Client: The target is the RNA polymerase sigma-70 region 2 domain-containing protein from Paenibacillus, and the binder is an antibody Fv. Residues are numbered sequentially along each chain.
Target sequence: MDTDELIELVRLHGKSIYGFCYKLTGNKEDTDDLYQETFLKAVKLRPKMDASRNPKAFLISIAIRLHDRRAFGRSAVSGCV
Starting antibody, heavy-chain and light-chain: VH: QVQLVQSGAEVKKPGSSVKVSCKASGGTSRALVISWVRQAPGQGLEWMGWIVNLGGIPNYAQKFQGRVIITADESSNTAYMELNSLKSEDTAVYYCAKLEFKRDKKNPDSYVFVLDIWGQGTMVTVSS VL: DIVLTQTPLSLPVSLGDQASISCRSSQSTVDDDDDGYIHWYLQKPGQSPKLLIYKDSNRASGVPDRFSGSGSGTDFTLKISRVEAEDLGVYFCSQITPDFRATFGAGTKLELK

A model of the two together, with the target as the first chain:
């Protein structure tokens, strides 16, 4: 893992992506997990993200993909029904 | 079971702008990823850009960068596409389409996102 | 930038014929989910495109089994085993990038001889 690359991405985009992850999940625990996974995936995909020339939209697409893969598990976390 | 309903046909003069709406109904997802795709008469499909209704961050095709503005209103589940400085070659049907998560039937650990649900289309005619 | 090349651009058939439509992608990479897979649409006159096949070979809901998709790498094929009148229209192949950018082939018009 390239720690410097991760730190730079979080510094540039962290606040906006955290807010987006919170809108997706609705709670802090799930937001923190989604946020972390989003940026870890972004480091792996850095060349494609740089080529897109729209890193914020690219990060949002990563968050949506990860969130939708986990969607069924989230209803169990709420404990309702 | 999401349905996309678009605003009505428009006739515009060159140099003006058009704003087409796309309202999503019947869905339960918080995030709606809406793409805009146009089709000139007798021609193929041309992707213009996408937006998610949460956060309002658009992503544009390079061809339309600077002329298209895509926005979304989370409270009304409506996306908008505005095309400026219209020319006759912008005459087309403009579609909105929702990006859907779908699993592979043979391998449920594999999946895709695909444009599955389409609006009815909005004819925009640009003529003198 | 992905380019999808469809052949043929026009495919005249008789009802009951087998039809085959090709889509070639300029890029062969399938990685990190959702990259490099082909989707197929049918657009009938005056209608919106309708999804037929997703992820190369998966039939969408309500699509009859006479439609099949296959292929890998850069070369993909849609086959119709016995063409019916309701199958006439324009077929598009499509790919979506990891950041949700869509690309479409130019289309193949399936029409009666």
């Amino acid at each position: 893992m390239d720690t410097d690359e991760l730190i730079e991405l979080v510094r540039l985009h962290g606040k906006s992506i955290y807010g987006f992850c919170y809108k997706l999940t609705g709670n802090k625990e799930d937001t923190d997990d989604l946020y972390q996974e989003t940026f870890l995936k972004a480091v792996k995909l850095r060349p494609k993200m740089d080529a897109s020339r729209n890193p914020k939209a690219f990060l949002i697409s990563i968050a949506i993909r990860l969130h939708d893969r986990r969607a069924f598990g989230r209803s169990a976390v709420s404990g309702c029904v | 079971q999401v349905q996309l309903v678009q605003s009505g046909a428009e006739v515009k003069k060159p140099g003006s702008s058009v704003k087409v709406s796309c309202k999503a109904s019947g869905g339960t997802s918080r995030a709606l990823v809406i793409s805009w795709v146009r089709q000139a008469p007798g021609q193929g499909l041309e992707w213009m850009g996408w937006i998610v209704n949460l956060g309002g961050i658009p992503n544009y095709a390079q061809k339309f960068q600077g002329r298209v503005i895509i926005t979304a209103d989370e409270s009304s589940n409506t996306a908008y596409m505005e095309l400026n400085s219209l020319k006759s070659e912008d005459t087309a049907v403009y579609y909105c389409a929702k990006l859907e998560f779908k699993r592979d039937k043979k391998n449920p650990d594999s999946y895709v996102f695909v444009l599955d649900i389409w609006g009815q289309g909005t004819m925009v005619t640009v003529s003198s | 930038d992905i380019v999808l090349t469809q052949t043929p651009l026009s495919l005249p058939v008789s009802l009951g014929d087998q039809a085959s439509i090709s889509c070639r992608s300029s890029q062969s990479t399938v990685d990190d989910d959702d990259d490099g897979y082909i989707h197929w649409y049918l657009q009938k006159p005056g209608q919106s495109p309708k999804l037929l096949i997703y992820k190369d070979s998966n039939r969408a809901s309500g699509v009859p089994d006479r439609f099949s998709g296959s292929g890998s790498g850069t070369d993909f094929t849609l086959k119709i085993s016995r063409v019916e009148a309701e199958d006439l229209g324009v077929y598009f192949c499509s790919q979506i990038t990891p950041d949700f950018r869509a690309t479409f082939g130019a289309g193949t018009k399936l029409e009666l001889k």

Consultant: Everything here is computed: a structure prediction model's score for the interface, not a laboratory assay, decides whether a mutation counts as better or worse.

Client: The first step puts serine in place of heavy-chain Pro58 and valine in place of light-chain Thr29, together. Tag the variant: better, worse or tie?

Consultant: Better, by prediction, so it becomes the incumbent. The contacts don't explain why. Heavy-chain position 58, in CDR-H2, sits only at the edge of the target's Asn54 and Ala57, as proline and as serine alike. Light-chain position 29, in CDR-L1, has no steady contact before or after. Light-chain Asp34 even loses its packing against the target's Arg65. The two mutations arrive together, so neither can claim the gain.

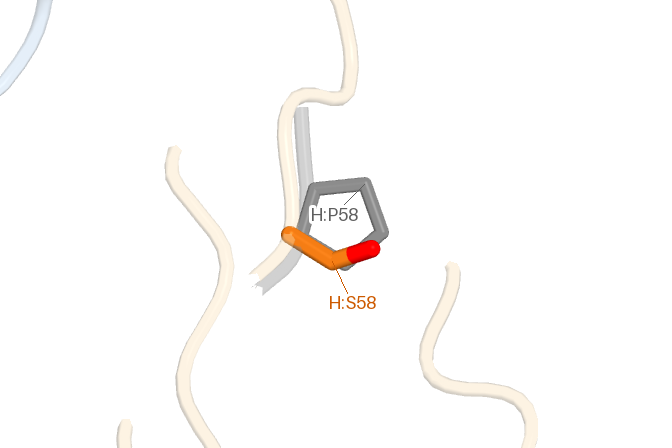
Serine in place of heavy-chain Pro58, old side chain gray and new one orange, with no target residue close enough to be drawn. The close-ups each come from a single predicted structure, whose polar contacts are dashed; the text goes by what most predictions agree on, which may be fewer bonds.

Client: The next step puts tyrosine in place of heavy-chain Phe101. Is it correct to say that this variant outperforms the incumbent in binding the target?

Consultant: Correct, as predicted; it takes over as the incumbent. Position 101 is in CDR-H3, where phenylalanine lies against the target's Asp68, Arg69 and Phe72. Tyrosine keeps all three contacts. A likely reason is that it retains the aromatic ring for Phe72 while offering a polar hydroxyl to charged neighbors, although no new hydrogen bond appears in this model. Elsewhere, heavy-chain Val33 now packs on the target's Ile64, and light-chain Asp1 forms a salt bridge with its Arg53.

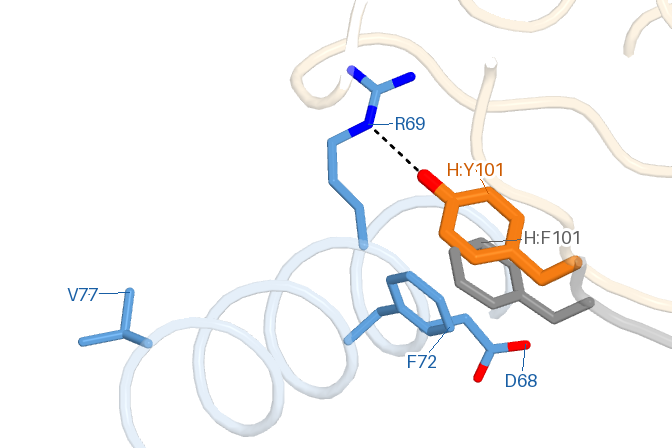
Tyrosine in place of heavy-chain Phe101, with the target's Asp68, Arg69, Phe72 and Val77.

Client: Now glutamate in place of light-chain Asp34. Does it do anything to binding at all?

Consultant: Not really; the prediction is neutral, and the incumbent stays. In CDR-L1, Asp34 packs on the target's Arg65 and makes salt bridges with both Arg65 and Arg69. The longer glutamate keeps only the one to Arg69. Heavy-chain Arg30 also loses a hydrogen bond to the backbone of the target's Leu24. Preserving the negative charge beside a basic patch may be what holds the result level.

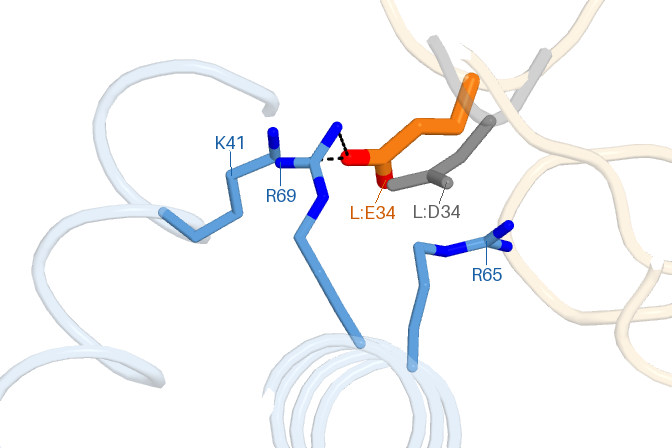
Glutamate in place of light-chain Asp34, with the target's Lys41, Arg65 and Arg69.

Client: Next, serine in place of light-chain Asp99. After that, how well does this binder bind?

Consultant: Probably much less well than before, so the incumbent stays. Asp99 is in CDR-L3 and packs on the target's Phe58, a contact serine keeps. The losses are next door: the backbone of light-chain Thr97 gives up its hydrogen bond to the target's Arg65, and light-chain Pro98 comes away from Phe58. Serine also removes a negative charge from a binder facing a strongly basic surface, which may contribute. Still, no direct charge partner is seen for Asp99, so the size of the drop is only partly explained.

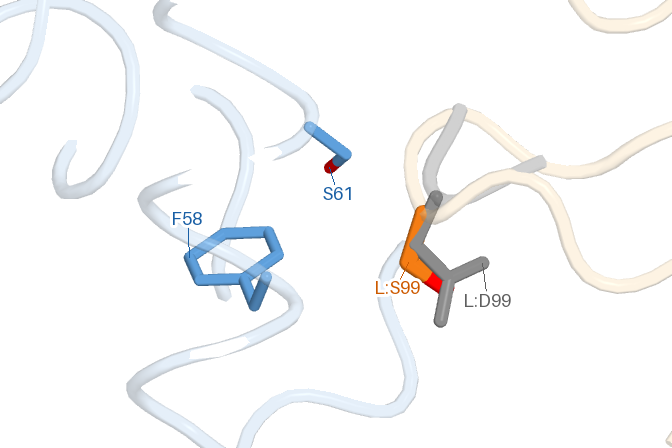
Serine in place of light-chain Asp99, with the target's Phe58 and Ser61.

Client: This step makes two heavy-chain mutations in CDR-H2: tyrosine in place of Trp50 and phenylalanine in place of Leu54. Give me a call: keep, cut or indifferent?

Consultant: Cut; predicted binding worsens by a large margin. Trp50 packs on the target's Ala57 and Ser61, while Tyr50 only grazes Asn54 and Ala57. Leu54 rests on the target's Phe20, Lys23 and Leu24; Phe54 keeps the first two. Heavy-chain Val33 and Val52 both lose their packing on the target's Ile64, and a new salt bridge from heavy-chain Glu74 to Lys23 doesn't compensate. The smaller ring at position 50 may fill the site poorly, but this pair can't separate the two effects.

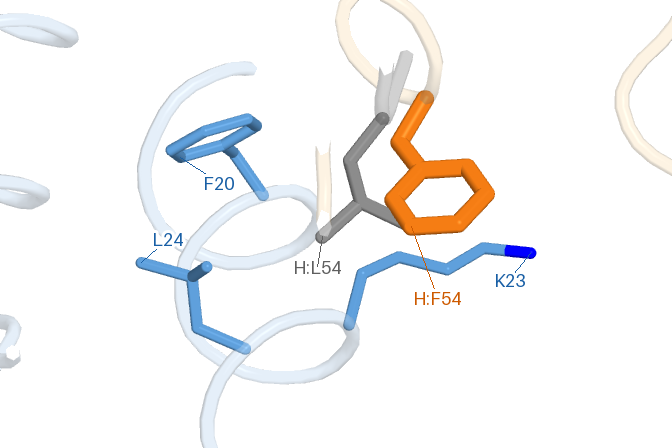
Phenylalanine in place of heavy-chain Leu54, with the target's Phe20, Lys23 and Leu24.

Client: Two CDR-H3 mutations come next: glycine in place of heavy-chain Leu99 and tyrosine in place of heavy-chain Phe113. True or false: they make the incumbent a weaker binder of the target?

Consultant: False; it is predicted to become a stronger binder, and this variant is the new incumbent. Position 99 has no steady target contact with either residue. At position 113, phenylalanine packs on the target's Arg65 and Asp68, and tyrosine keeps only Arg65. Meanwhile, heavy-chain Tyr101 gains a hydrogen bond to Asp68, though it loses its packing on Arg69. That new polar link may help, but the credit can't be divided between the two mutations.

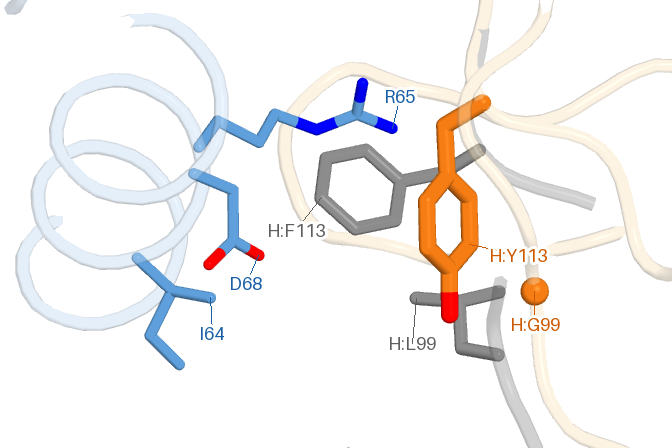
Glycine in place of heavy-chain Leu99 and tyrosine in place of heavy-chain Phe113, with the target's Ile64, Arg65 and Asp68.

Client: Now phenylalanine in place of heavy-chain Tyr101, on this incumbent. Tag it: better, worse or tie?

Consultant: Worse, by prediction, so Tyr101 stays. Tyrosine hydrogen-bonds to the target's Asp68 and packs on Asp68 and Phe72. Phenylalanine still packs on both, and on Arg65 too, but it has no hydroxyl, so the hydrogen bond goes. Heavy-chain Tyr113 also loses its packing on Arg65. With a single mutation in play, the missing hydroxyl is the likeliest cause.

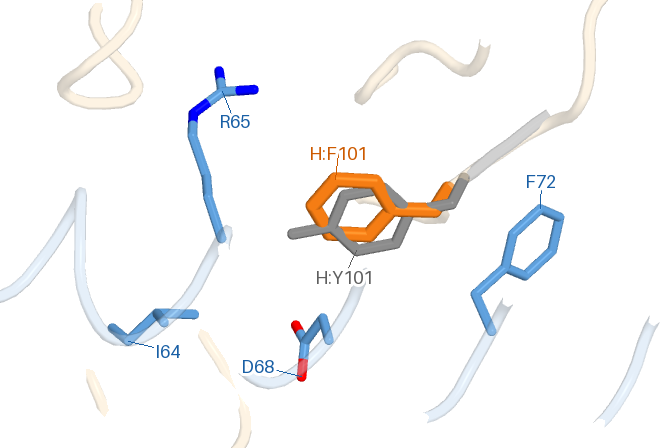
Phenylalanine in place of heavy-chain Tyr101, with the target's Ile64, Arg65, Asp68 and Phe72.

Client: Next is proline in place of light-chain Asp33. Is it correct to say that this variant outperforms the incumbent?

Consultant: Incorrect; predicted performance is on par, and the incumbent stays. In CDR-L1, Asp33 makes salt bridges with the target's Lys41 and Lys44, and its backbone hydrogen-bonds to Arg69. Proline leaves only light touches on Lys41 and Arg69. However, neighboring light-chain Asp32 picks up a salt bridge with Lys41, so the cluster of acidic residues may partly cover for the loss.

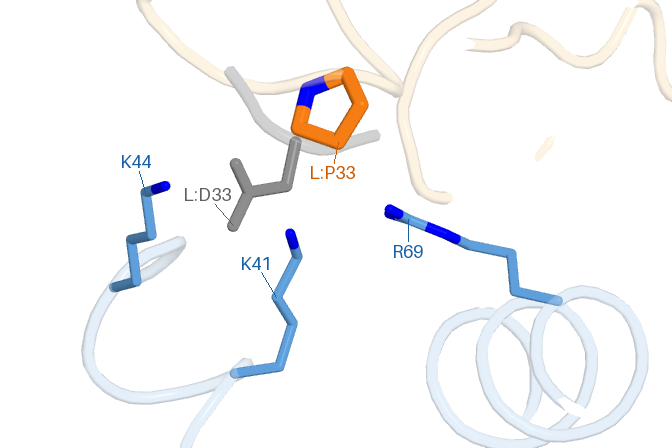
Proline in place of light-chain Asp33, with the target's Lys41, Lys44 and Arg69.

Client: This step puts asparagine in place of heavy-chain Arg30. Does it do anything to binding at all?

Consultant: Not really; it's predicted to be neutral, and the incumbent stays. From CDR-H1, the Arg30 side chain hydrogen-bonds to the backbone of the target's Lys23 and packs on Leu24. Asn30 has no steady contact, and heavy-chain Tyr113 loses its packing on Arg65. Those losses would suggest a decline, so the contacts don't explain the level result. One possibility is that removing a positive charge near Lys23 offsets them.

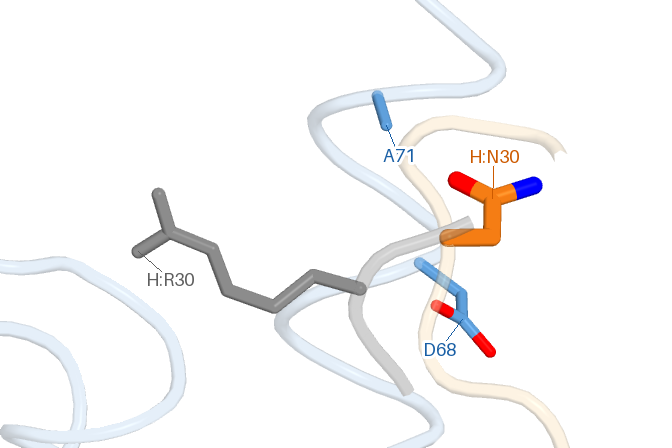
Asparagine in place of heavy-chain Arg30, the old binder laid onto the new pose, with the target's Asp68 and Ala71.

Client: Now serine in place of heavy-chain Arg30, together with leucine in place of heavy-chain Tyr101. After both, how well does this binder bind?

Consultant: Probably less well than before, so the incumbent stays. Ser30 gives up arginine's contacts with Lys23 and Leu24 and only brushes the target's Asp68. Leu101 packs on Asp68, Arg69 and Phe72, but can't replace tyrosine's hydrogen bond to Asp68. Since asparagine at position 30 is predicted to be neutral, leucine at 101 is the stronger suspect, though this step doesn't isolate it.

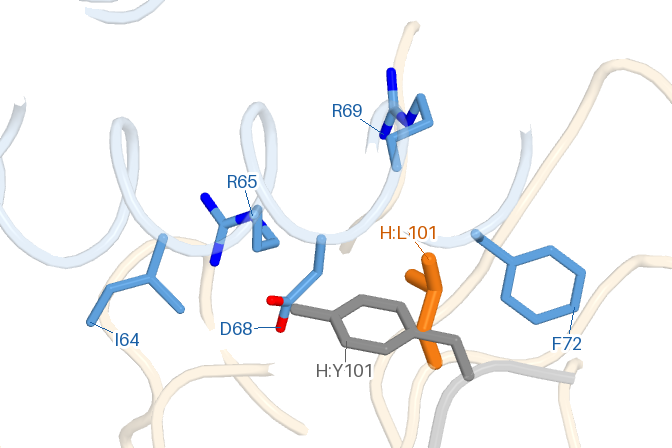
Leucine in place of heavy-chain Tyr101, with the target's Ile64, Arg65, Asp68, Arg69 and Phe72.

Client: Two more in CDR-H3: arginine in place of heavy-chain Tyr101 and histidine in place of heavy-chain Tyr111. Keep, cut or indifferent?

Consultant: Cut; binding is predicted to worsen. Arg101 still packs on the target's Asp68 and Phe72, but the hydrogen bond to Asp68 is gone and the new positive charge sits close to the target's Arg69. That repulsion is a plausible cause. His111 keeps tyrosine's packing on Arg69 and Phe72, yet its share of the outcome remains unknown. Heavy-chain Tyr113 and light-chain Pro98 also lose contacts, with Arg65 and Phe58 respectively.

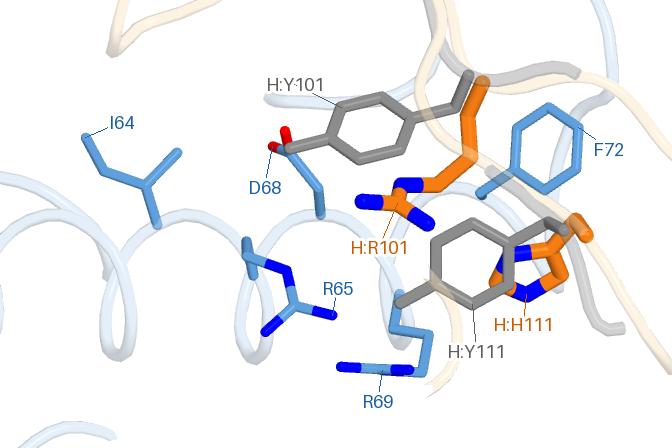
Arginine in place of heavy-chain Tyr101 and histidine in place of heavy-chain Tyr111, with the target's Ile64, Arg65, Asp68, Arg69 and Phe72.

Client: The next pair is aspartate in place of heavy-chain Tyr113 and glutamine in place of light-chain Val30. True or false: it makes the incumbent a weaker binder?

Consultant: True; it's predicted to become weaker. Asp113 trades tyrosine's packing on the target's Arg65 for a salt bridge with it. In CDR-L1, Val30 packs on the target's Lys48, while Gln30 has no steady contact. Heavy-chain Tyr101 loses its hydrogen bond to Asp68, and heavy-chain Arg103 leaves Phe72. One new salt bridge apparently doesn't repay those losses, but the pair leaves the blame unassigned.

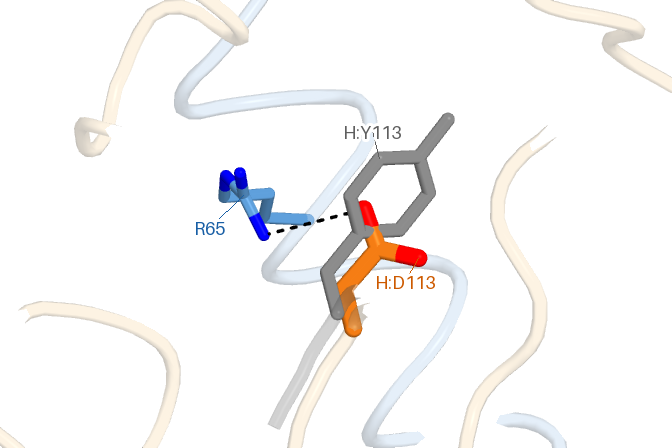
Aspartate in place of heavy-chain Tyr113, with the target's Arg65.

Client: Back in CDR-H2, this step puts phenylalanine in place of heavy-chain Leu54 and histidine in place of heavy-chain Ser58. Better, worse or tie?

Consultant: Tie, by prediction; the incumbent stays. Phe54 keeps leucine's packing on the target's Phe20, Lys23 and Leu24. At position 58, the hydrogen bond to Asn54 comes from the binder's backbone, and it survives the change of side chain. Heavy-chain Glu74 gains a salt bridge with Lys23, while heavy-chain Asn59 loses its packing on Ala57. As Phe54 is tolerated here, losing Trp50 looks the likelier culprit in the earlier step that paired those two positions.

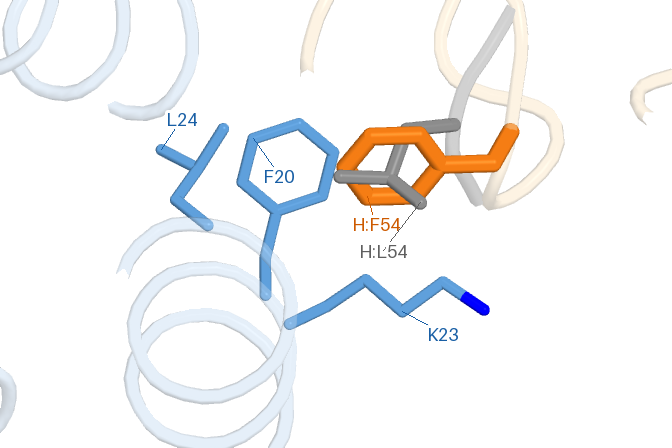
Phenylalanine in place of heavy-chain Leu54, with the target's Phe20, Lys23 and Leu24.

Client: Now alanine in place of heavy-chain Gly55 and lysine in place of heavy-chain Arg103. Is it correct to say that this variant outperforms the incumbent?

Consultant: Incorrect; it's predicted to underperform. In CDR-H2, Gly55 barely meets the target's Lys23, whereas Ala55 packs on Phe20. In CDR-H3, Arg103 packs on the target's Phe72, and Lys103 has no steady contact. Light-chain Pro98 also leaves Phe58. The lost cover over Phe72 may matter, since the positive charge is unchanged, but the two mutations aren't separated.

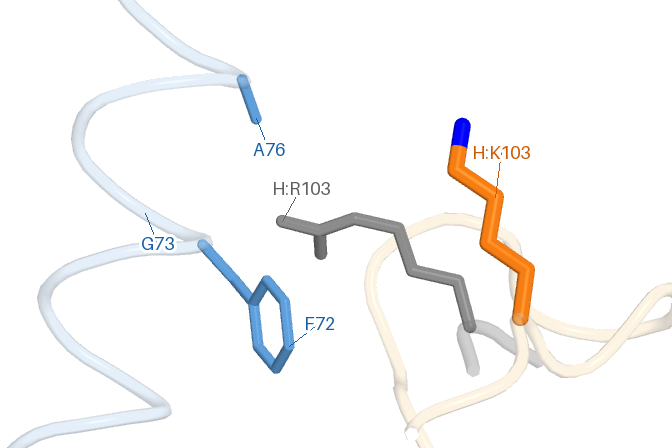
Lysine in place of heavy-chain Arg103, with the target's Phe72, Gly73 and Ala76.

Client: And tryptophan in place of heavy-chain Ile57: does it do anything to binding at all?

Consultant: Not really; predicted binding is neutral, and the incumbent stays. In CDR-H2, Ile57 packs on the target's Ala57 and Ile60. The larger Trp57 reaches Ser16, Phe20, Lys56 and Ile60, but loses Ala57. Wider contact brings no predicted gain, perhaps because isoleucine already suits this greasy spot.

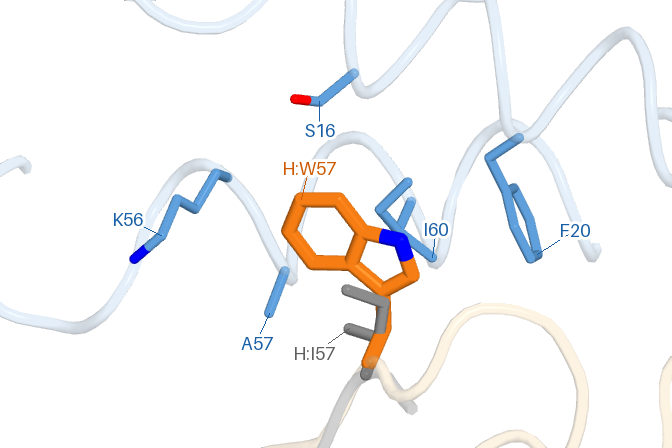
Tryptophan in place of heavy-chain Ile57, with the target's Ser16, Phe20, Lys56, Ala57 and Ile60.

Client: Which design finishes as the best, and what does it carry?

Consultant: The one with glycine at heavy-chain 99 and tyrosine at heavy-chain 113. It also carries heavy-chain Ser58 and Tyr101 and light-chain Val29, and it's predicted to be far better than the starting antibody.
Final antibody, heavy-chain and light-chain: VH: QVQLVQSGAEVKKPGSSVKVSCKASGGTSRALVISWVRQAPGQGLEWMGWIVNLGGISNYAQKFQGRVIITADESSNTAYMELNSLKSEDTAVYYCAKGEYKRDKKNPDSYVYVLDIWGQGTMVTVSS VL: DIVLTQTPLSLPVSLGDQASISCRSSQSVVDDDDDGYIHWYLQKPGQSPKLLIYKDSNRASGVPDRFSGSGSGTDFTLKISRVEAEDLGVYFCSQITPDFRATFGAGTKLELK

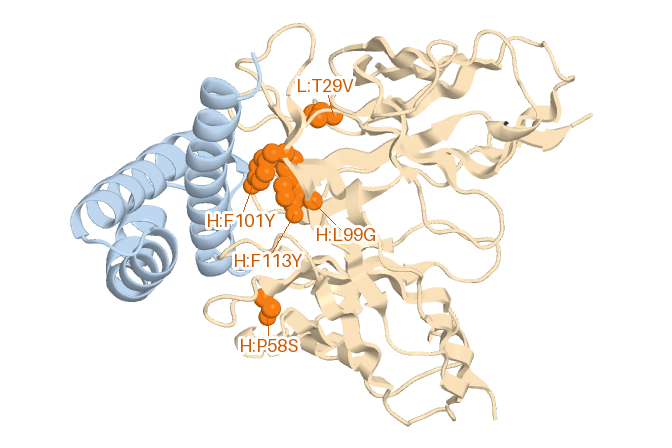
The whole final complex, target pale blue and binder pale orange, with the side chains that differ from the start as orange spheres.

Client: So what does this target want from a binder?

Consultant: The predictions favor a greasy center with polar and acidic groups around it, because the target's site mixes hydrophobic residues with many lysines and arginines.

In CDR-H2, they favor keeping Trp50 over Ala57, though its loss is tested only alongside another mutation. Position 54 needs a hydrophobic side chain against Phe20 and Lys23; leucine serves, and phenylalanine can. Position 57 accepts isoleucine or tryptophan.

In CDR-H3, position 101 is the clearest lesson. Tyrosine beats phenylalanine in both direct comparisons, pairing an aromatic ring for Phe72 with a hydroxyl near Asp68. Leucine and arginine also do worse there, each in a paired step. Tyrosine at 113 and arginine at 103 look worth keeping, with the same caution about paired mutations.

In the light-chain, Asp99 is the residue to protect: serine there is predicted to cost a great deal. CDR-L1 is more forgiving, as Asp34 can become glutamate and Asp33 can become proline without a predicted loss. Heavy-chain Arg30 can likewise become asparagine.

What to avoid is shrinking Trp50, stripping the hydroxyl from position 101, adding positive charge near Arg69, or counting on a new salt bridge to make up for lost packing.